The target was a DinB family protein from Saprospirales, and its binder was a 73-residue minibinder. The site combined several target helices, a short stretch of strand and the surrounding loops, and the binder met it mainly with its third and fourth helices and its C-terminal tail. All structures and binding outcomes described here were predicted by computer, and none was measured.

Target sequence: MKAFFLTAVALLFAGAAFTQPLTKADRKAAIKYINWSNKELKKSLKGLTAEQLNWKPGEDRWSPQDCMYHIAFSEGALRGALDQALAAPADPAAKAALEVTDEQVKMMITDRSNPVKTAQPFEPQNTGFKSLEAAKAAFKERRAMLIDLVKKADPDMRNHIVTLPFGKLDAYQFVLFIAGHTNRHTLQIEEVKASPGYPVGK

Starting binder sequence: MEGERYQEFLELLEEAFDESKSEEEREEALERAREIAEGDDFMSAIYRFYEAKGTFTRDSIPEVLNGMVSSSR

Computed backbone of the complex, before any changes:
């Protein structure tokens, strides 16, 4: 009687399939999304008068200028969080456990149907910007640095994790989150511009 | 941002809100944390969030990120 010898299924091939390096296509897609986010913001602010830029739809609500101050501040602060995640050790197991897709991240951050109050330190009056032009200049510089990061990122980027209260993202997804956050507030600017009582300008 | 500067900053925040420390030790740590954070947007955000909150744990830092990305006031 011969004992039955079953060859165990090797899981080594499955493990290798979990760690995909960044491709040129991935980098191009992120840069395209970043540039789109920047163009949409520029369009939303183009041609606004001082009255329009400073108009608030309510006492506790933000003007288009308030949104721009917050966007510029957030670009710097969110980049700092990204840099900390990239400096931390890679965590391929945490990456392999993630189920969120790149498209779901973009949809999640741009969805305004469930508004949440901004924490007091990050409100527009606390950003430190003294003018719209200062905020725009800071944003332009910080956005250029984000694009440069994507171009130069280690192919291993997706093995670095950013933790948020509602879940975890890989570092590439957090780049999409940063750009999408800008678009979230661009949509807020458009909502302000569509509000009853918004000044018509010229 | 440098990893050593960031770790020193977090250690100072832990000390600043550690009730086993004297009031003088906590105040000195908080002032030092503020100084380290100057010129860095992320550390400044963290500093201001926890100064306002009055407590600090490293596990709660994700709440700072959520507070930045919220869209209404």
């Amino acid at each position: 009687m011969k004992a039955f010898f079953l060859t165990a299924v090797a899981l080594l091939f499955a493990g290798a399939a979990f760690t995909q390096p960044l491709t040129k296509a991935d980098r191009k897609a992120a840069i395209k999304y970043i540039n789109w986010s920047n163009k949409e913001l520029k369009k939303s602010l183009k041609g606004l008068t001082a009255e329009q830029l400073n108009w608030k739809p309510g006492e506790d609500r933000w003007s288009p200028q308030d949104c721009m101050y917050h966007i510029a501040f957030s670009e710097g602060a969110l980049r700092g969080a990204l840099d900390q995640a990239l400096a931390a050790p890679a965590d391929p197991a945490a990456k392999a456990a993630l189920e969120v897709t790149d498209e779901q991240v973009k949809m999640m951050i741009t969805d305004r149907s469930n508004p949440v109050k901004t924490a007091q330190p990050f409100e527009p009056q606390n950003t430190g910007f003294k003018s719209l032009e200062a905020a725009k200049a800071a944003f332009k510089e910080r956005r250029a640095m984000l694009i440069d990061l994507v171009k130069k990122a280690d192919p291993d980027m997706r093995n670095h994790i950013v933790t948020l209260p509602f879940g975890k993202l890989d570092a590439y997804q957090f780049v999409l989150f940063i750009a999408g956050h800008t678009n979230r507030h661009t949509l807020q600017i458009e909502e302000v511009k569509a509000s009853p009582g918004y000044p018509v300008g010229k | 941002m440098e990893g050593e500067r960031y770790q020193e900053f977090l250690e100072l925040l832990e000390e600043a809100f550690d009730e086993s420390k004297s009031e003088e030790e906590r105040e000195e740590a908080l002032e030092r944390a503020r100084e380290i954070a100057e010129g860095d947007d992320f550390m400044s955000a963290i500093y201001r969030f926890y100064e306002a909150k009055g407590t600090f744990t490293r596990d709660s830092i994700p709440e700072v990120l959520n507070g930045m990305v919220s869209s209404s006031r």

Each design was built from and compared with the reference, the best binder up to that point. The first changed phenylalanine 42 to aspartate, arginine 48 to phenylalanine and valine 69 to isoleucine. Phe42 had rested on the target helix from Ala77 to Gln84, Arg48 had touched target Pro121 and Asn126, and Val69 had sat against target Leu78, Phe177 and His181. The calculation strongly disfavored this combination and gave no reliable pose. A charge on a largely nonpolar patch was a plausible cause, but the mutations could not be judged separately.

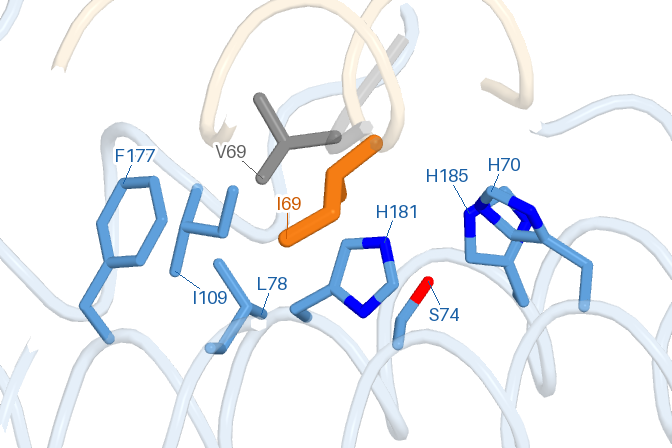
Valine 69 to isoleucine, laid onto the earlier pose near target Leu78, Phe177 and His181, with the old side chain gray, the new one orange and target residues blue. The close-ups each come from a single predicted structure, whose polar contacts are dashed; the discussion ignores those that don't recur across predictions.

The second design changed serine 70 to histidine. The serine, in the fourth helix, had touched target Val116 and Thr118, and its backbone had hydrogen-bonded to the latter. The calculation was indifferent. Histidine only grazed target Val116 and Arg184, suggesting that the original contacts contributed little, and serine stayed.

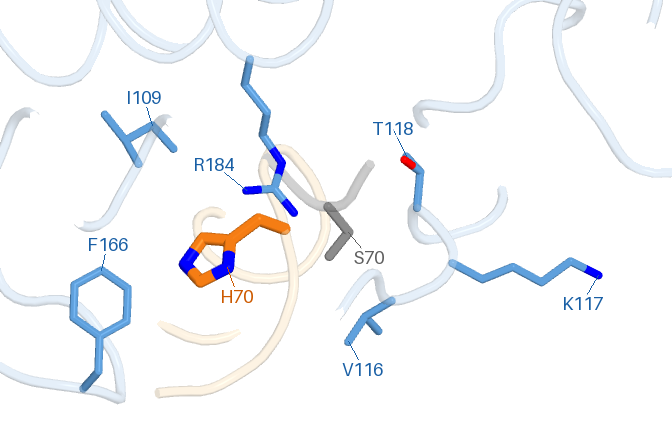
Serine 70 to histidine beside target Val116, Thr118 and Arg184.

In the tail, mutating serine 72 to arginine replaced a residue whose backbone had paired with that of target Val116. This was neither favored nor disfavored, and was not kept. Arginine brushed target residues including Asp60, Trp62 and Lys117 but apparently found no firm partner, while the binder's Val69 picked up target Ile109.

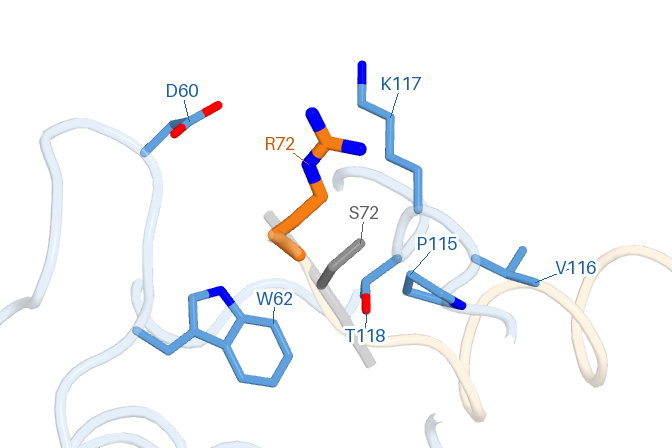
Serine 72 to arginine near target Asp60, Trp62 and Val116.

Next came glycine 67 to alanine in the fourth helix, where glycine had made a backbone hydrogen bond with target Ala119. The calculation favored this design, and it became the reference. Alanine gave up that bond and packed against target Phe122. Its methyl group probably helped by covering part of the aromatic ring, and alanine also tends to stabilize helices better than glycine.

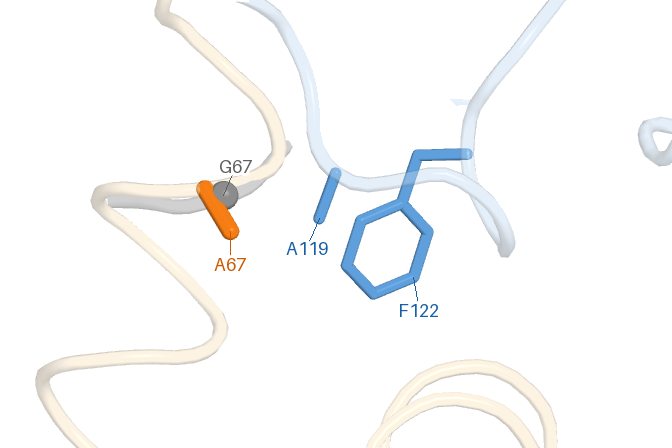
Glycine 67 to alanine with target Ala119 and Phe122.

The fifth design paired tyrosine 6 to histidine with serine 72 to arginine. Tyr6, in the first helix, had leaned on target Gln84, and Ser72 had contacted target Val116 and Lys117. The pair was heavily disfavored, and the binder could not be placed with confidence. Because the arginine had been neutral earlier, suspicion fell on the loss of tyrosine, although the reference had changed in between.

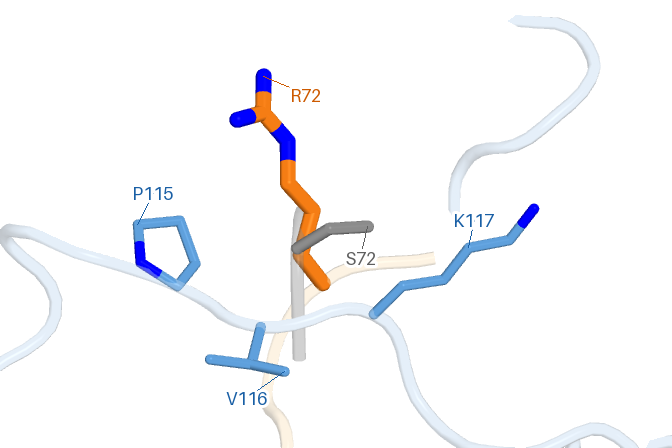
Serine 72 to arginine alongside target Pro115, Val116 and Lys117.

Another design combined arginine 48 to tryptophan, serine 72 to aspartate and arginine 73 to histidine. Arg48 had hydrogen-bonded to the target backbone at Pro121 and Asn126, Ser72 had lain along target Val116 and Lys117, and Arg73 had reached target Asp60, Arg61 and Gln188. The set was disfavored by the calculation. Asp72 packed against target Pro115 and Val116, and His73 added target Trp62, but Trp48 kept only the packing on target Pro121. The lost hydrogen bonds at position 48 may have outweighed any gain in the tail.

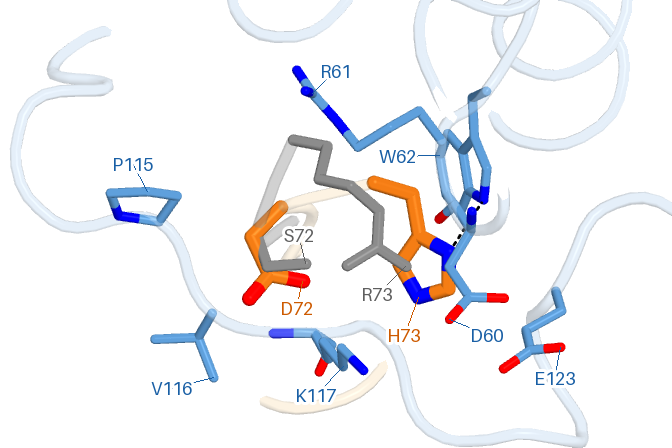
Arginine 73 to histidine and serine 72 to aspartate among target Asp60, Arg61, Trp62 and Val116.

Mutating alanine 67 to histidine enlarged the side chain resting on target Phe122. The calculation disfavored it, even though histidine retained that contact and both touched and hydrogen-bonded to target Ala119. The contacts did not explain the loss, though the cost of fitting a bulky polar ring, or weaker helix formation, might.

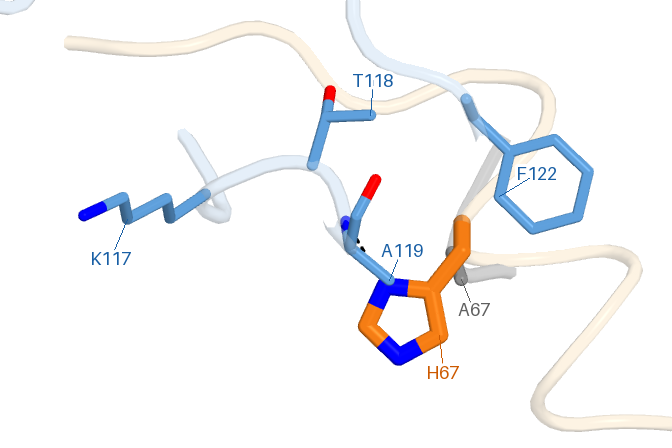
Alanine 67 to histidine near target Thr118, Ala119 and Phe122.

The eighth design changed asparagine 66 to leucine, valine 69 to alanine and serine 72 to aspartate. Asn66 had touched target Pro165, Val69 had nestled among target Leu78, Ile109, Phe177 and His181, and Ser72 had contacted target Val116 and Lys117. This design was favored, and all three mutations were carried forward. Leu66 extended to target Phe166, the backbone of Ala69 hydrogen-bonded to target His181, and Asp72 formed salt bridges with target Arg112 and Arg184. Nonpolar packing and charge pairing could both have helped. The same aspartate had made no such bridges in the sixth design, so its role seemed to depend on its neighbors.

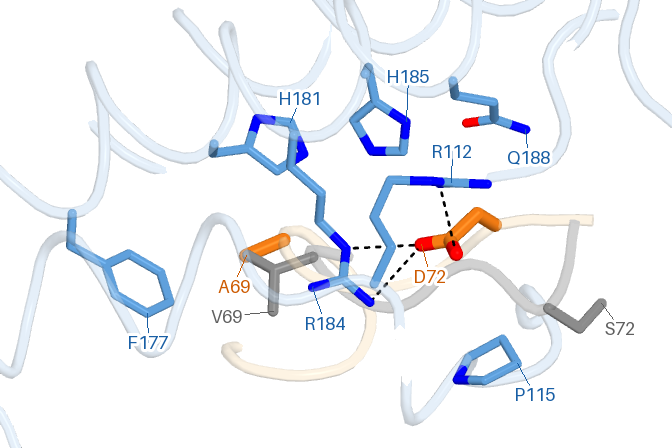
Valine 69 to alanine and serine 72 to aspartate with target Arg112, Phe177, His181 and Arg184.

Methionine 68 to valine followed. The methionine had lain against target Ala77 and Phe122, with its backbone bonded to target His70 and Ser74. Favored by the calculation, valine entered the reference. It packed against target Phe73, Ser74, Leu78 and Phe122, while the binder's Ala52 reached target Pro121 and its Asp72 gained hydrogen bonds. A compact, branched side chain probably fitted this pocket better than a long, flexible one.

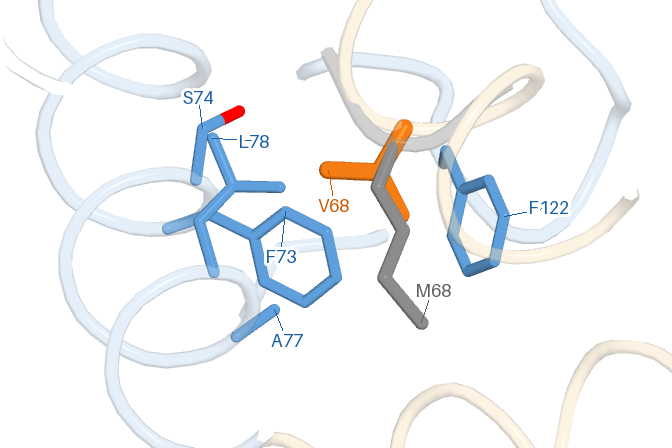
Methionine 68 to valine among target Phe73, Ser74, Leu78 and Phe122.

The tenth design changed proline 62 to leucine, valine 68 to isoleucine and aspartate 72 to asparagine. Pro62 had covered target Thr163, Leu164 and Pro165, Val68 had occupied the pocket beside target Phe73, and Asp72 had paired with the two target arginines. The calculation strongly disfavored the result, and no dependable pose emerged. Removing the charge or the rigid proline could have been responsible, but neither was isolated here.

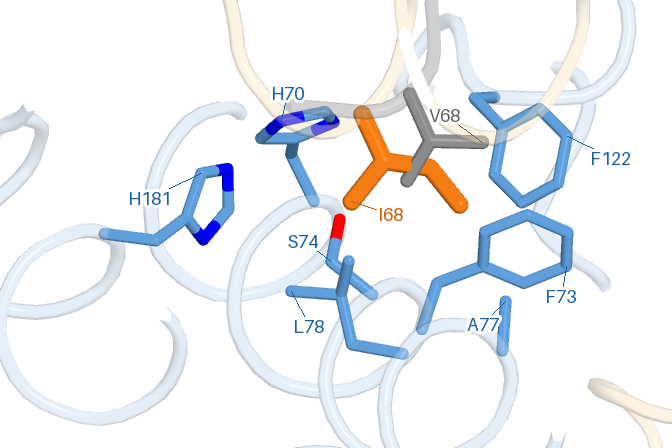
Valine 68 to isoleucine with target His70, Phe73, Leu78 and Phe122.

Arginine 48 to glutamine, leucine 66 to glutamine and alanine 69 to valine were then made together. Arg48 had engaged target Pro121 and Asn126, Leu66 had covered target Pro165 and Phe166, and Ala69 had met target Phe177 and His181. This design was disfavored. Gln48 lost the hydrogen bond to target Asn126 and Gln66 lost target Phe166, although Val69 added packing on target Leu78 and His181. The two losses plausibly dominated.

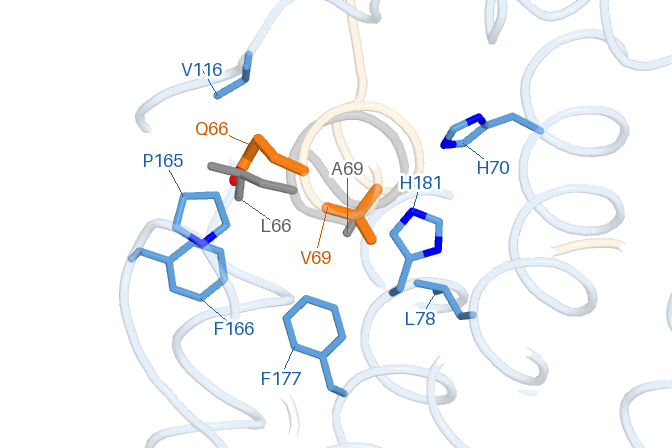
Alanine 69 to valine and leucine 66 to glutamine near target Leu78, Pro165, Phe166 and Phe177.

The twelfth design changed glutamate 63 to valine, at a fourth-helix position that only skimmed target Pro165. It was strongly disfavored by the calculation. Valine skimmed the same proline, and contacts elsewhere shifted both ways, with the binder's Ala52 leaving target Pro121 and its Val68 gaining target Ala77. These shifts hardly explained so large a drop, which might have reflected the lost charge or valine's poorer fit to a helix.

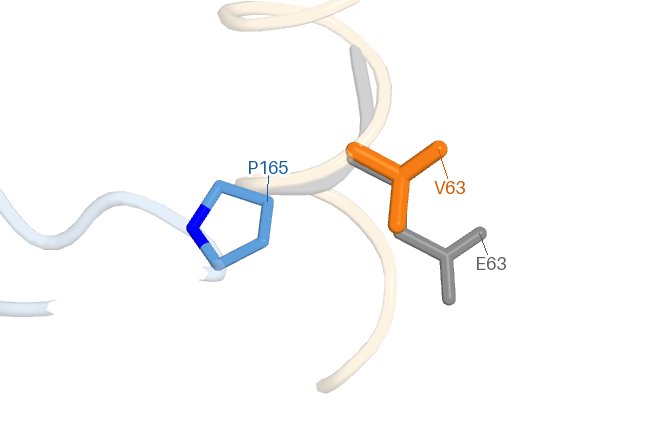
Glutamate 63 to valine beside target Pro165.

In the first helix, glycine 3 to methionine added a side chain where there had been no lasting target contact. The calculation showed no preference, so glycine remained. Methionine reached target Ala87 and Ala88, a contact perhaps too peripheral to matter.

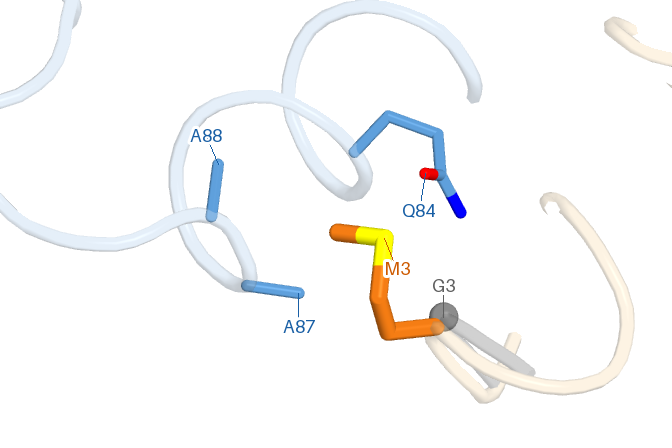
Glycine 3 to methionine near target Gln84, Ala87 and Ala88.

The next design joined phenylalanine 49 to histidine with leucine 65 to asparagine. Phe49 had packed against target Phe122, and Leu65 against target Ala81 and Leu164. The calculation disfavored the pair by a wide margin and left the pose uncertain. Both mutations put polar groups at nonpolar contacts, so either could have done the damage.

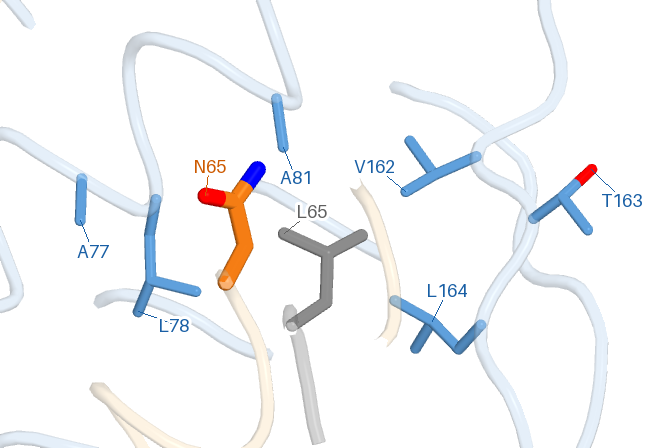
Leucine 65 to asparagine among target Leu78, Ala81 and Leu164.

The fifteenth design changed phenylalanine 42 to tyrosine and valine 68 to isoleucine. Phe42 had rested on target Gly80, Ala81 and Gln84, and Val68 on target Phe73, Ser74, Leu78 and Phe122. The pair was favored and became the reference. Tyr42 added target Ala77, while Ile68 kept valine's partners and may have filled the pocket more fully. Neither could be credited alone, but isoleucine now looked an unlikely cause of the tenth design's drop.

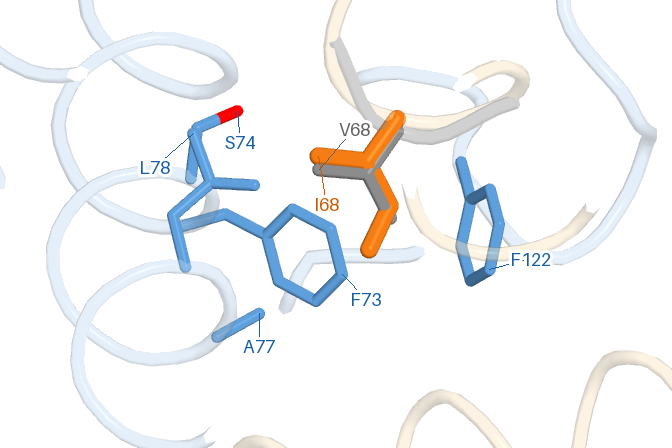
Valine 68 to isoleucine surrounded by target Phe73, Ser74, Ala77, Leu78 and Phe122.

Glycine 3 to methionine was repeated on this reference, where the glycine still had no consistent partner. Again it was neither favored nor disfavored, and was left out. Methionine touched target Ala87 while the binder's Tyr42 lost target Ala77, consistent with there being little to gain at this edge.

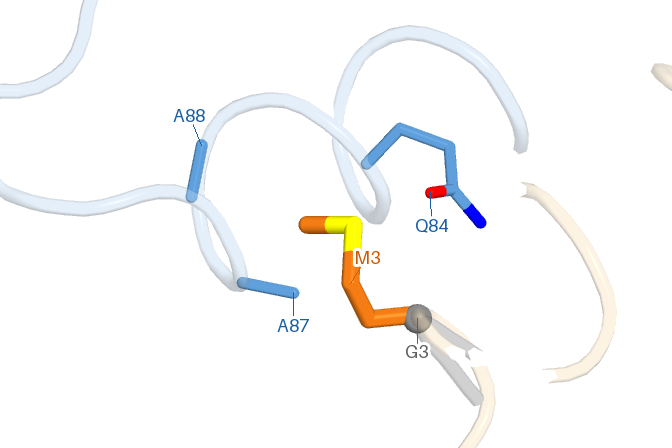
Glycine 3 to methionine with target Gln84, Ala87 and Ala88.

Another design combined arginine 48 to tyrosine, serine 70 to valine and arginine 73 to isoleucine. Arg48 had bonded to the target backbone at Pro121 and Asn126, and Ser70 had touched target Val116. Arg73 had lain against target Arg61 and Lys117, pairing its backbone with target Val116 and Thr118. The calculation disfavored the set. Val70 added target Arg184 and Ile73 added target Pro115, but Tyr48 made no hydrogen bonds to the target and the tail lost those to target Thr118. The new packing probably failed to repay these polar losses.

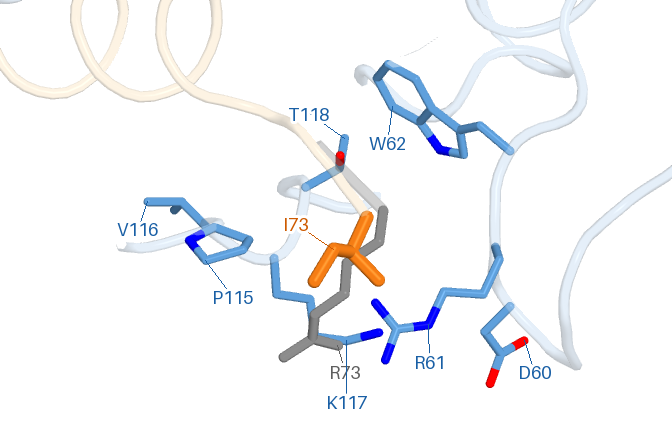
Arginine 73 to isoleucine near target Arg61, Pro115, Val116 and Thr118.

Aspartate 72 to valine replaced the residue that had bridged target Arg112 and Arg184 and hydrogen-bonded to target Val116. It was disfavored by the calculation. Valine settled against target Trp62 and Thr118 and made none of those bonds. As a single mutation, it gave the clearest sign that the aspartate's polar network contributed to predicted binding.

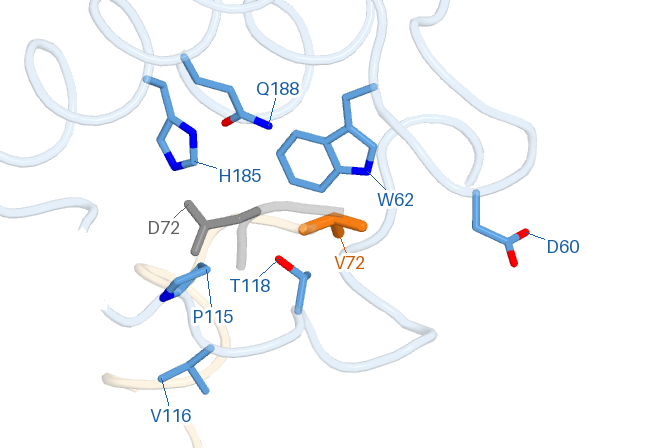
Aspartate 72 to valine among target Trp62, Val116, Thr118 and Gln188.

The best design overall was the fifteenth, which the calculation strongly favored over the start and modelled with a confident interface. It carried phenylalanine 42 to tyrosine, asparagine 66 to leucine, glycine 67 to alanine, methionine 68 to isoleucine, valine 69 to alanine and serine 72 to aspartate.

Final binder sequence: MEGERYQEFLELLEEAFDESKSEEEREEALERAREIAEGDDYMSAIYRFYEAKGTFTRDSIPEVLLAIASSDR

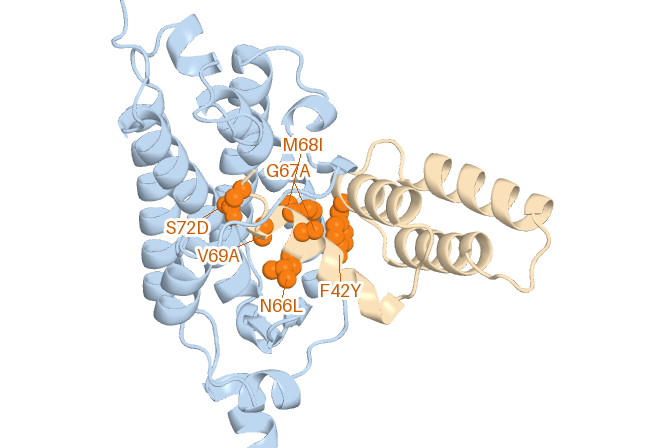
The final complex, with the target pale blue, the binder pale orange and the side chains that differ from the start as orange spheres.

Against this target, the predictions favored a nonpolar face on the binder's fourth helix, with each side chain sized to its place. Single mutations supported alanine at 67 against target Phe122 and a branched hydrophobic residue at 68 beside target Phe73 and Leu78. Grouped mutations pointed, less certainly, to proline at 62 and leucines at 65 and 66 along target Thr163 to Phe166, alanine at 69, and tyrosine or phenylalanine at the aromatic positions 6, 42 and 49.

Around that core, the predictions favored aspartate at 72 facing target Arg112 and Arg184, and glutamate over valine at 63. Arginine at 48 seemed worth keeping for its bonds to the target backbone, since every design that replaced it was disfavored, though always with other mutations present. Larger side chains at 3 and 70 brought no evident gain. The changes to avoid were polar or charged replacements on the nonpolar face, a bulky ring at 67, and trading the tail's salt bridges and hydrogen bonds for hydrophobic contact.